# Substitutions in a minibinder against a Bacteroidales sigma factor

Our target was an RNA polymerase sigma-70 factor of expansion family 1 from Bacteroidales, possibly just one domain of it: MRKPRNVTDSNMTFDNIYSEYYQRCFLFAKSYLHDEMLSKDIVSEAMITLWTTMKTEEVDNVRAFLMTVVKNQSLNHLRNEHLRMEARENILNDELYELDFRISSLDACNPTDIFSEEIDRIVNRTLDTLPLQTRNVFRMSRYENKSIKEIADALNISVKGVDYHISKALKALRVSLKDYLYLFFF

We began with this 70-residue minibinder: MSLKSKILIVFAKAQNEEDEPEKESLREELKELLDKLSKEEIEEIAELLREEFPDADVEEYTEPSLKKKE

Modelled complex:
Amino acid sequence: MRKPRNVTDSNMTFDNIYSEYYQRCFLFAKSYLHDEMLSKDIVSEAMITLWTTMKTEEVDNVRAFLMTVVKNQSLNHLRNEHLRMEARENILNDELYELDFRISSLDACNPTDIFSEEIDRIVNRTLDTLPLQTRNVFRMSRYENKSIKEIADALNISVKGVDYHISKALKALRVSLKDYLYLFFF
Amino acid sequence: MSLKSKILIVFAKAQNEEDEPEKESLREELKELLDKLSKEEIEEIAELLREEFPDADVEEYTEPSLKKKE
Repeated sequence: MRKPRNVTDSNMTFDNIYSEYYQRCFLFAKSYLHDEMLSKDIVSEAMITLWTTMKTEEVDNVRAFLMTVVKNQSLNHLRNEHLRMEARENILNDELYELDFRISSLDACNPTDIFSEEIDRIVNRTLDTLPLQTRNVFRMSRYENKSIKEIADALNISVKGVDYHISKALKALRVSLKDYLYLFFF
Repeated sequence: MSLKSKILIVFAKAQNEEDEPEKESLREELKELLDKLSKEEIEEIAELLREEFPDADVEEYTEPSLKKKE
């Protein structure tokens, strides 16, 4: 069992950086990118960038630095995806609109807000009000990074059943997080 | 990403992984990365890992690869 952290930003080891930030940065990136492997790569690279920068410079706001790198890399990938989609002969307007919305939303957001203690309290309190299976499905999808099919197989329920539980959890979170909706892409 | 950076990330993942089969998979991945290094490079990486992961048993992960270099 890992000991509680008591380090400051100026004394962070890589262990502390990873333990404190990886999962939330990953979920943030995945919410916009819809690509698990790409999201893991972006967050890993951002953490290395932060760590190497800290060796030669003081980083005043570790959270802001890290989330700026993750945001910018995610935007770069979405914009590249947009270019590839525009070049397709059979492009669908709904697909391009959806991607444009993700790009605009990410560009406008201040991602350091995802580390707010208030958001943590709201998310945890909301999840605690959900039926156990709905909560489990949401955690498997968002924190364990399992696909809908993997969750369906693990829980021995249909893909449609998994989608129902995810939608139910997101609906509850949307209500609870109404003032922070610009950070979350449901 | 450099080999040193990959080792740092994989080691961090292993220290934070609770699922034992996945943790073992990460150990094997780390072993493969370390085997690509010289003895001197493994010793340098071991020192870095001790510094960045003060609560970890770094030797558990580096000793098998160091023995191959004897």

The site was mostly helical, with the target's Phe14, Tyr18, Ile48 and Trp51 offering aromatic and hydrophobic surface beside the polar Thr13, Asp15, Ser19 and Ser44. The binder met it with its first and third helices and adjoining loops.

Every structure and outcome here was predicted by computer, and none was tested experimentally. Each round changed one binder residue in the baseline, meaning the best design so far.

## Round 1: Q15I

With Q15I, the binder's predicted hold on the target was neither tighter nor looser, so the baseline stayed. Gln15, in the first helix, had no consistent contact, and isoleucine only grazed the target's Asp15. The binder's Asn16 also lost its hydrogen bond to the target's Ser19, at no evident net cost.

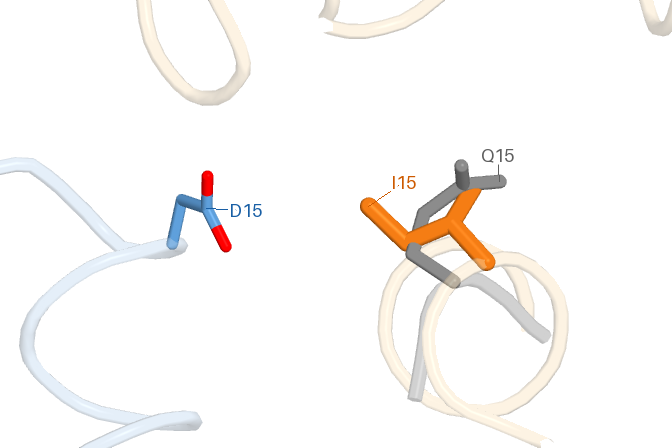
Q15I near the target's Asp15, with the old side chain gray, the new one orange and target residues blue. The close-ups each come from a single predicted structure, whose polar contacts are dashed; the description keeps to bonds found in a majority of the models.

## Round 2: A12L

When A12L was introduced, predicted affinity fell sharply. Ala12, in the first helix, had nestled against the target's Phe14 and Tyr18, but the leucine variant could not be placed reliably. There was probably too little room for a branched chain.

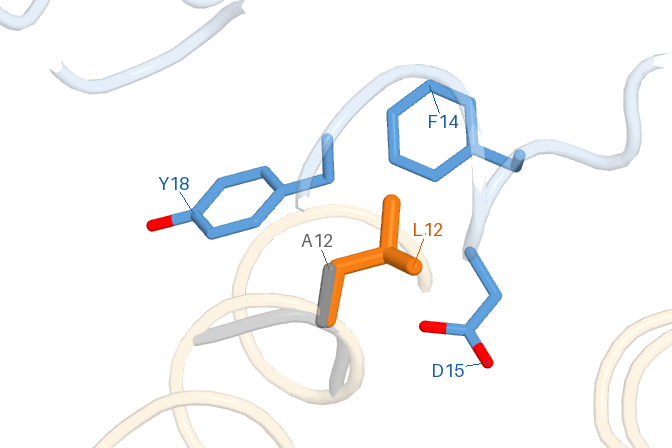
A12L laid onto the earlier pose, with the target's Phe14, Asp15 and Tyr18.

## Round 3: S5L

The S5L variant's modelled engagement of the target weakened. Leucine rested on the target's Ile48, as this first-helix serine had. However, the binder's Met1 left the target's Ser44, and its Leu8 left Ile48. The substitution may have cost neighbouring contacts without reaching a new partner.

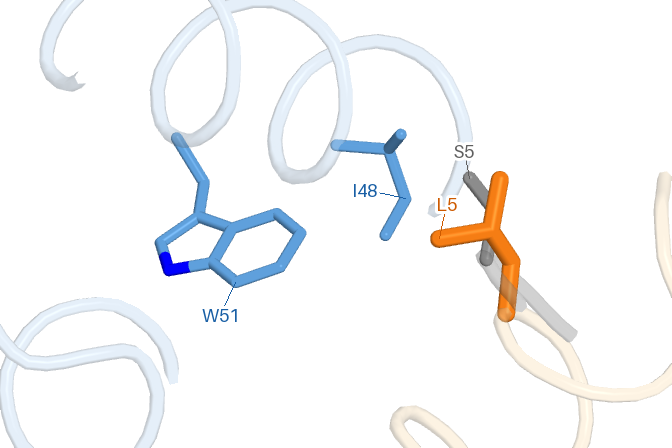
S5L beside the target's Ile48 and Trp51.

## Round 4: F53L

F53L brought a steep decline in predicted affinity. Phe53, in the loop after the third helix, had lain against the target's Phe14 and Asp15. With leucine, no dependable binding arrangement emerged, suggesting that hydrophobicity alone could not replace the flat ring.

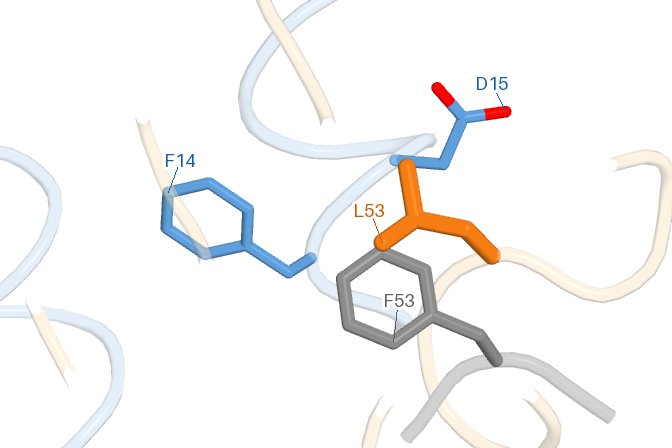
F53L with the target's Phe14 and Asp15.

## Round 5: E52V

E52V was predicted to underperform the baseline badly. Glu52, in the third helix, had packed against the target's Phe14 and Trp51, hydrogen-bonding to Trp51 and to the backbone of Phe14. Its own backbone had bonded to the target's Thr13 and Asp15. Valine, which lacks a polar tip, left the binder's placement uncertain.

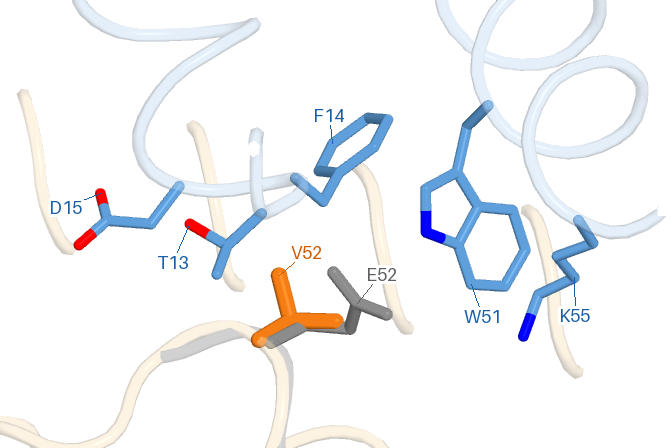
E52V laid onto the earlier pose, with the target's Thr13, Phe14, Asp15, Trp51 and Lys55.

## Round 6: E52M

With E52M, the computed interface looked far worse, and again no trustworthy pose appeared. Methionine has roughly glutamate's reach but no carboxylate. Length alone apparently could not stand in for the hydrogen bonds to the target's Phe14 and Trp51.

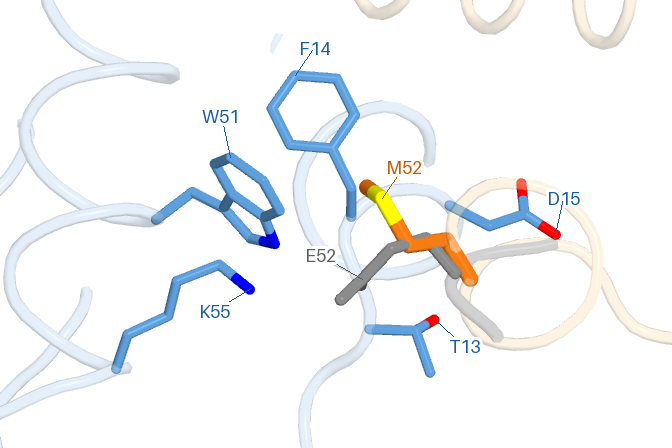
E52M laid onto the earlier pose, with the target's Thr13, Phe14, Asp15, Trp51 and Lys55.

## Round 7: L48A

L48A loosened the binder's predicted hold. Leu48, in the third helix, had leaned on the target's Trp51. Alanine kept no lasting contact, and the binder shifted, presumably because a methyl group could not reach the indole ring.

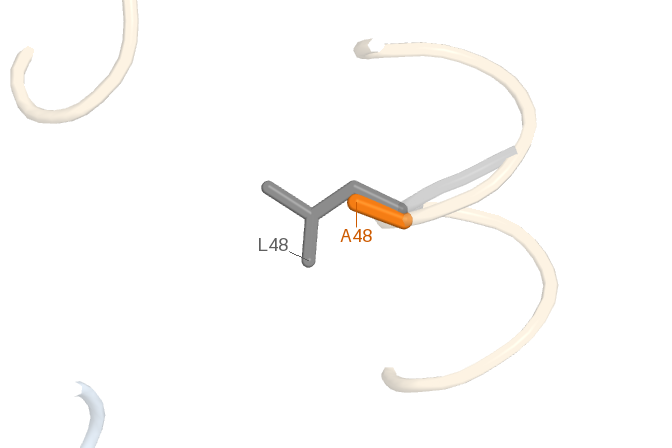
L48A with the old binder laid onto the new pose and no target residue close enough to draw.

## Round 8: E52S

With E52S in place, expected affinity dropped a long way, and the complex could not be modelled with confidence. Serine can form hydrogen bonds, but it was probably too short to reproduce glutamate's links to the target's Phe14 and Trp51.

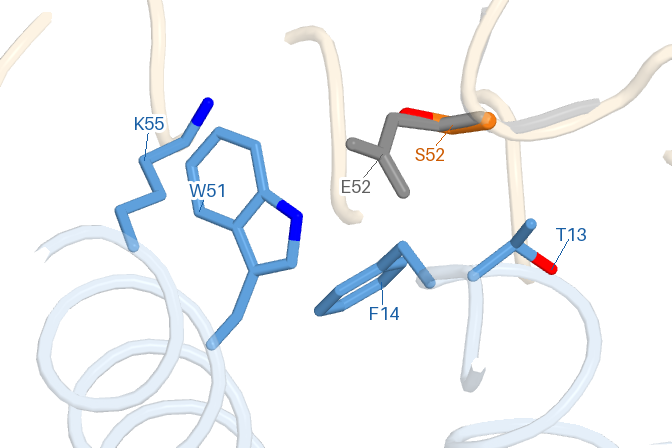
E52S laid onto the earlier pose, with the target's Thr13, Phe14, Trp51 and Lys55.

## Round 9: A12M

Predicted engagement by the A12M variant was much weaker. Where alanine had fitted against the target's Phe14 and Tyr18, methionine yielded no convincing pose. Even a flexible, unbranched chain seemed too large.

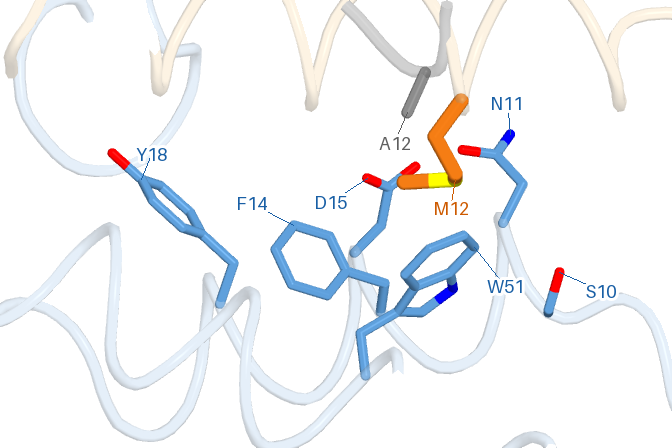
A12M with the target's Ser10, Asn11, Phe14, Asp15, Tyr18 and Trp51.

## Round 10: F53Y

F53Y put predicted affinity far below the baseline and left the binding mode unresolved. Tyrosine kept the ring that had met the target's Phe14 and Asp15, adding only a hydroxyl. Taken with the leucine result, this suggested a need for both phenylalanine's shape and its nonpolar tip.

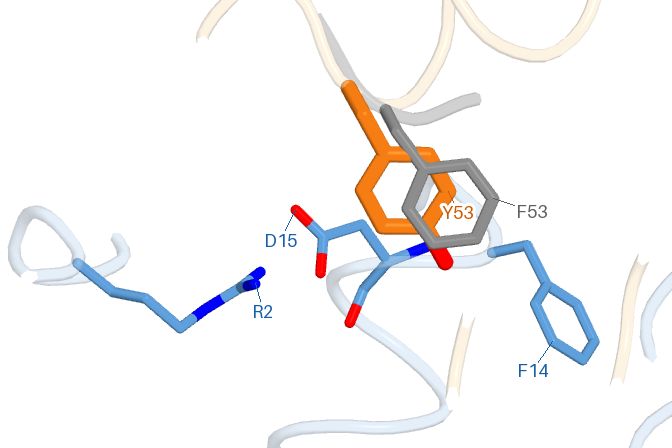
F53Y laid onto the earlier pose, with the target's Arg2, Phe14 and Asp15.

## Round 11: K13H

K13H was predicted to outperform the baseline, and it was carried forward. Lys13, in the first helix, had simply packed against the target's Tyr18. Histidine kept that contact, added a hydrogen bond to Tyr18 and reached the target's Tyr22. The binder shifted, and its Asn16 lost the bond to the target's Ser19. A ring able to both pack and hydrogen-bond plausibly suited these tyrosines better than a flexible chain.

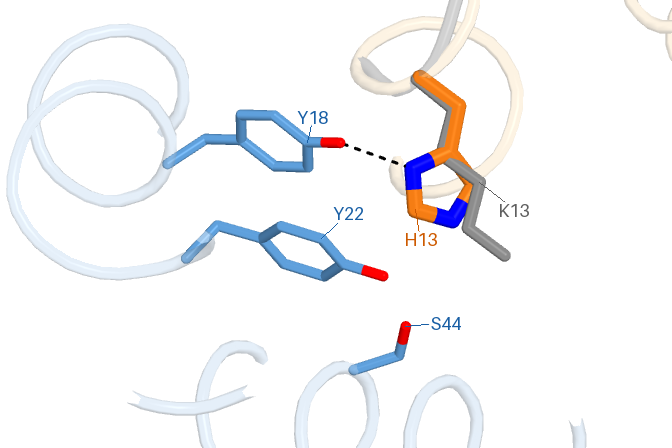
K13H with the target's Tyr18, Tyr22 and Ser44, the old binder laid onto the new pose.

## Round 12: A12Q

A12Q gave a computed interface much poorer than that of the new baseline. Like alanine, glutamine touched the target's Phe14 and Tyr18, and it added a hydrogen bond to Asp15. But the binder moved, its Asn16 came off Tyr18, and its Glu52 lost the backbone bond to Asp15. The new bond apparently could not repay that disruption.

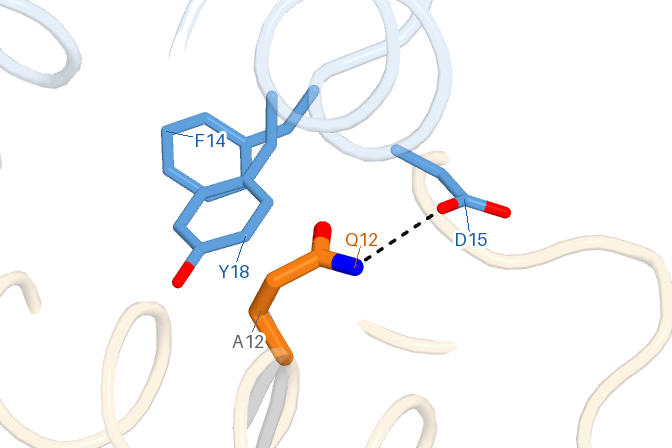
A12Q with the target's Phe14, Asp15 and Tyr18, the old binder laid onto the new pose.

## Round 13: A12G

A12G left the predicted hold far looser. Glycine lost alanine's contact with the target's Phe14 and only brushed Tyr18, while the pose changed. So smaller was no answer either. The methyl group probably filled a small space, and glycine may also have destabilized the helix.

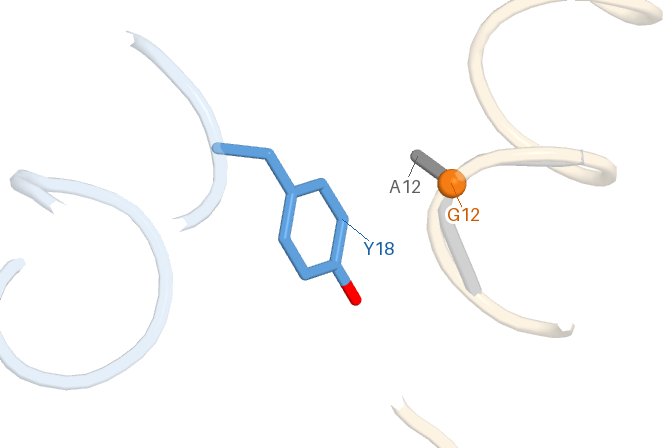
A12G near the target's Tyr18, the old binder laid onto the new pose.

## Round 14: A12Y

On introducing A12Y, predicted affinity fell steeply. Tyrosine kept contact with the target's Tyr18 and gained packing and a hydrogen bond at Ser19, but gave up Phe14. As the binder shifted, its Ile9 also left Phe14 and its Asn16 left Tyr18. The bulky ring seemed to displace the helix.

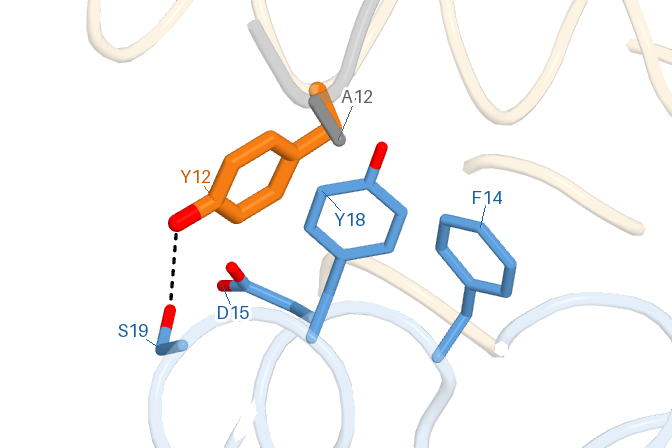
A12Y with the target's Phe14, Asp15, Tyr18 and Ser19.

## Round 15: E52A

Modelled engagement by the E52A variant was greatly reduced. Alanine still touched the target's Phe14 and Trp51 and kept the backbone bond to Asp15, but glutamate's side-chain hydrogen bonds were gone. The binder's Ile9 and Ala12 lost the target's Phe14, and its Met1 lost Ser44.

The binder's Asn16, Glu51 and Pro54 gained contacts with the target's Ser19, Trp51 and Thr13, respectively, without making up the loss. All the replacements for Glu52 pointed to its carboxylate as an anchor.

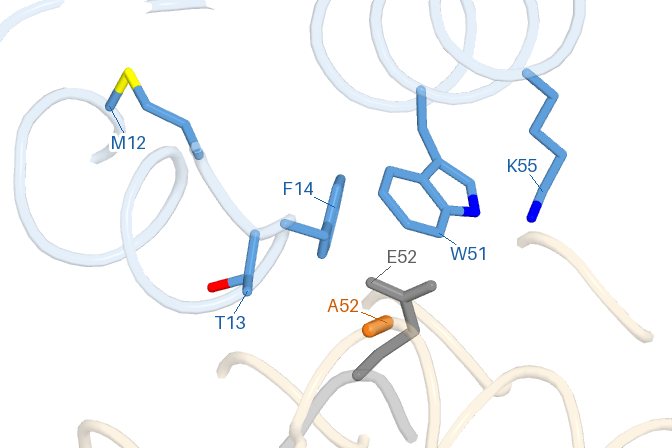
E52A with the target's Met12, Thr13, Phe14, Trp51 and Lys55.

## Round 16: S5F

S5F brought no real departure in predicted affinity and was not kept. Serine had touched only the target's Ile48, whereas phenylalanine also reached Trp51 and Thr52. Meanwhile, the binder's Glu17 came near the target's Glu144, and repulsion may have offset the added packing. Bulk alone therefore seemed unlikely to explain the earlier leucine result.

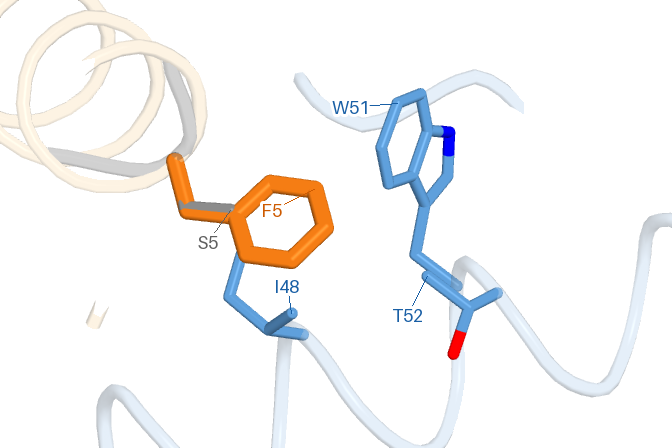
S5F with the target's Ile48, Trp51 and Thr52, the old binder laid onto the new pose.

## Round 17: D55E

D55E was predicted to roughly match the baseline, which stayed in place. Neither acid at this loop position held a contact with the target. The pose shifted, for reasons the contacts did not reveal.

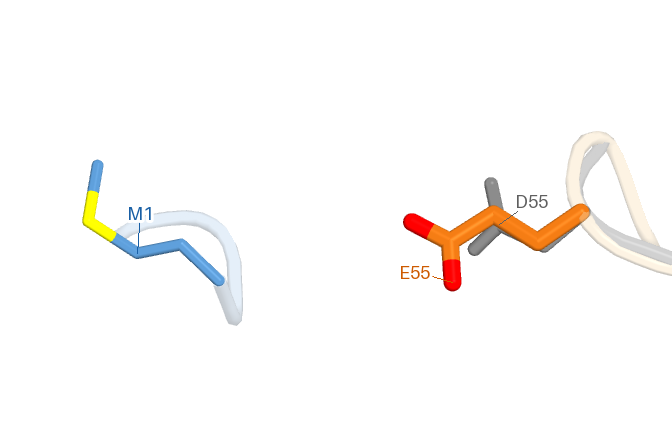
D55E with the target's Met1, the old binder laid onto the new pose.

## Round 18: N16H

With N16H, the computed interface improved, and this variant became the baseline. Asn16, in the first helix, had by then only packed against the target's Tyr18. Histidine kept that contact, added packing on the target's Ser19, and hydrogen-bonded to both Asp15 and Ser19. Its ring, with two nitrogens, seemed well suited to this boundary between aromatic and polar surface.

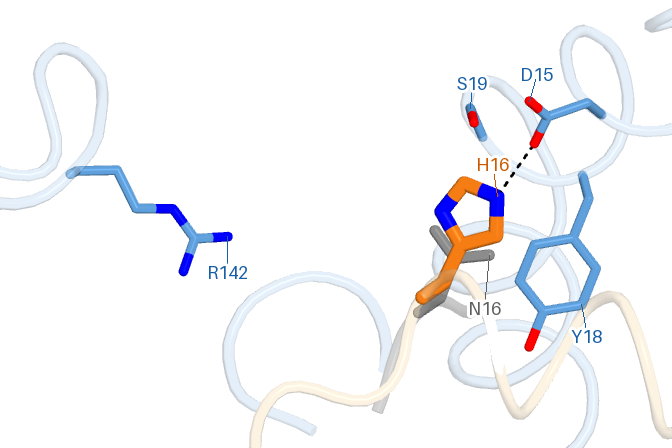
N16H with the target's Asp15, Tyr18, Ser19 and Arg142.

## The design with K13H and N16H

The best design carried K13H and N16H: MSLKSKILIVFAHAQHEEDEPEKESLREELKELLDKLSKEEIEEIAELLREEFPDADVEEYTEPSLKKKE

Its interface was modelled with confidence, and it was predicted to bind far better than the starting design.

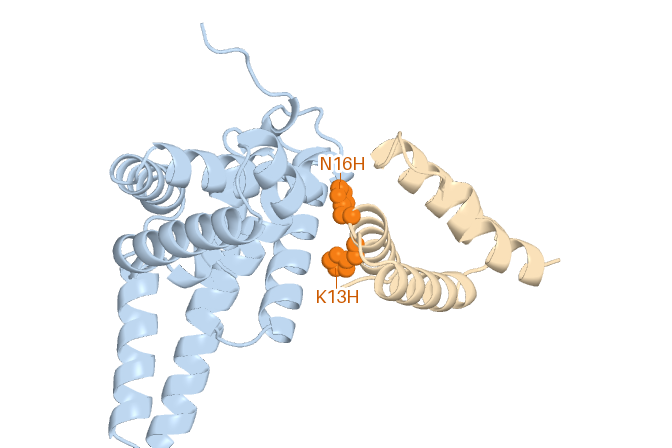
The final complex, with the target pale blue, the binder pale orange and the changed side chains as orange spheres.

## What this target wanted

The predictions favored close packing around the target's Phe14 and Trp51. The binder's Leu8, Ile9 and Phe53 met Phe14, while its Leu8 and Leu48 met Trp51, though Leu8 and Ile9 were never varied. Binder position 52 called for glutamate, long enough to pack and able to hydrogen-bond to both residues. Position 53 preferred phenylalanine to leucine or tyrosine, and position 12 preferred alanine to everything tried, larger or smaller.

At the neighbouring patch, the predictions favored rings that also hydrogen-bond, with the binder's His13 against the target's Tyr18 and Tyr22, and its His16 against Asp15, Tyr18 and Ser19. They argued against shortening Leu48, placing leucine at position 5, or gaining a contact at the expense of established ones. Phenylalanine at position 5 and the substitutions at 15 and 55 offered no predicted advantage.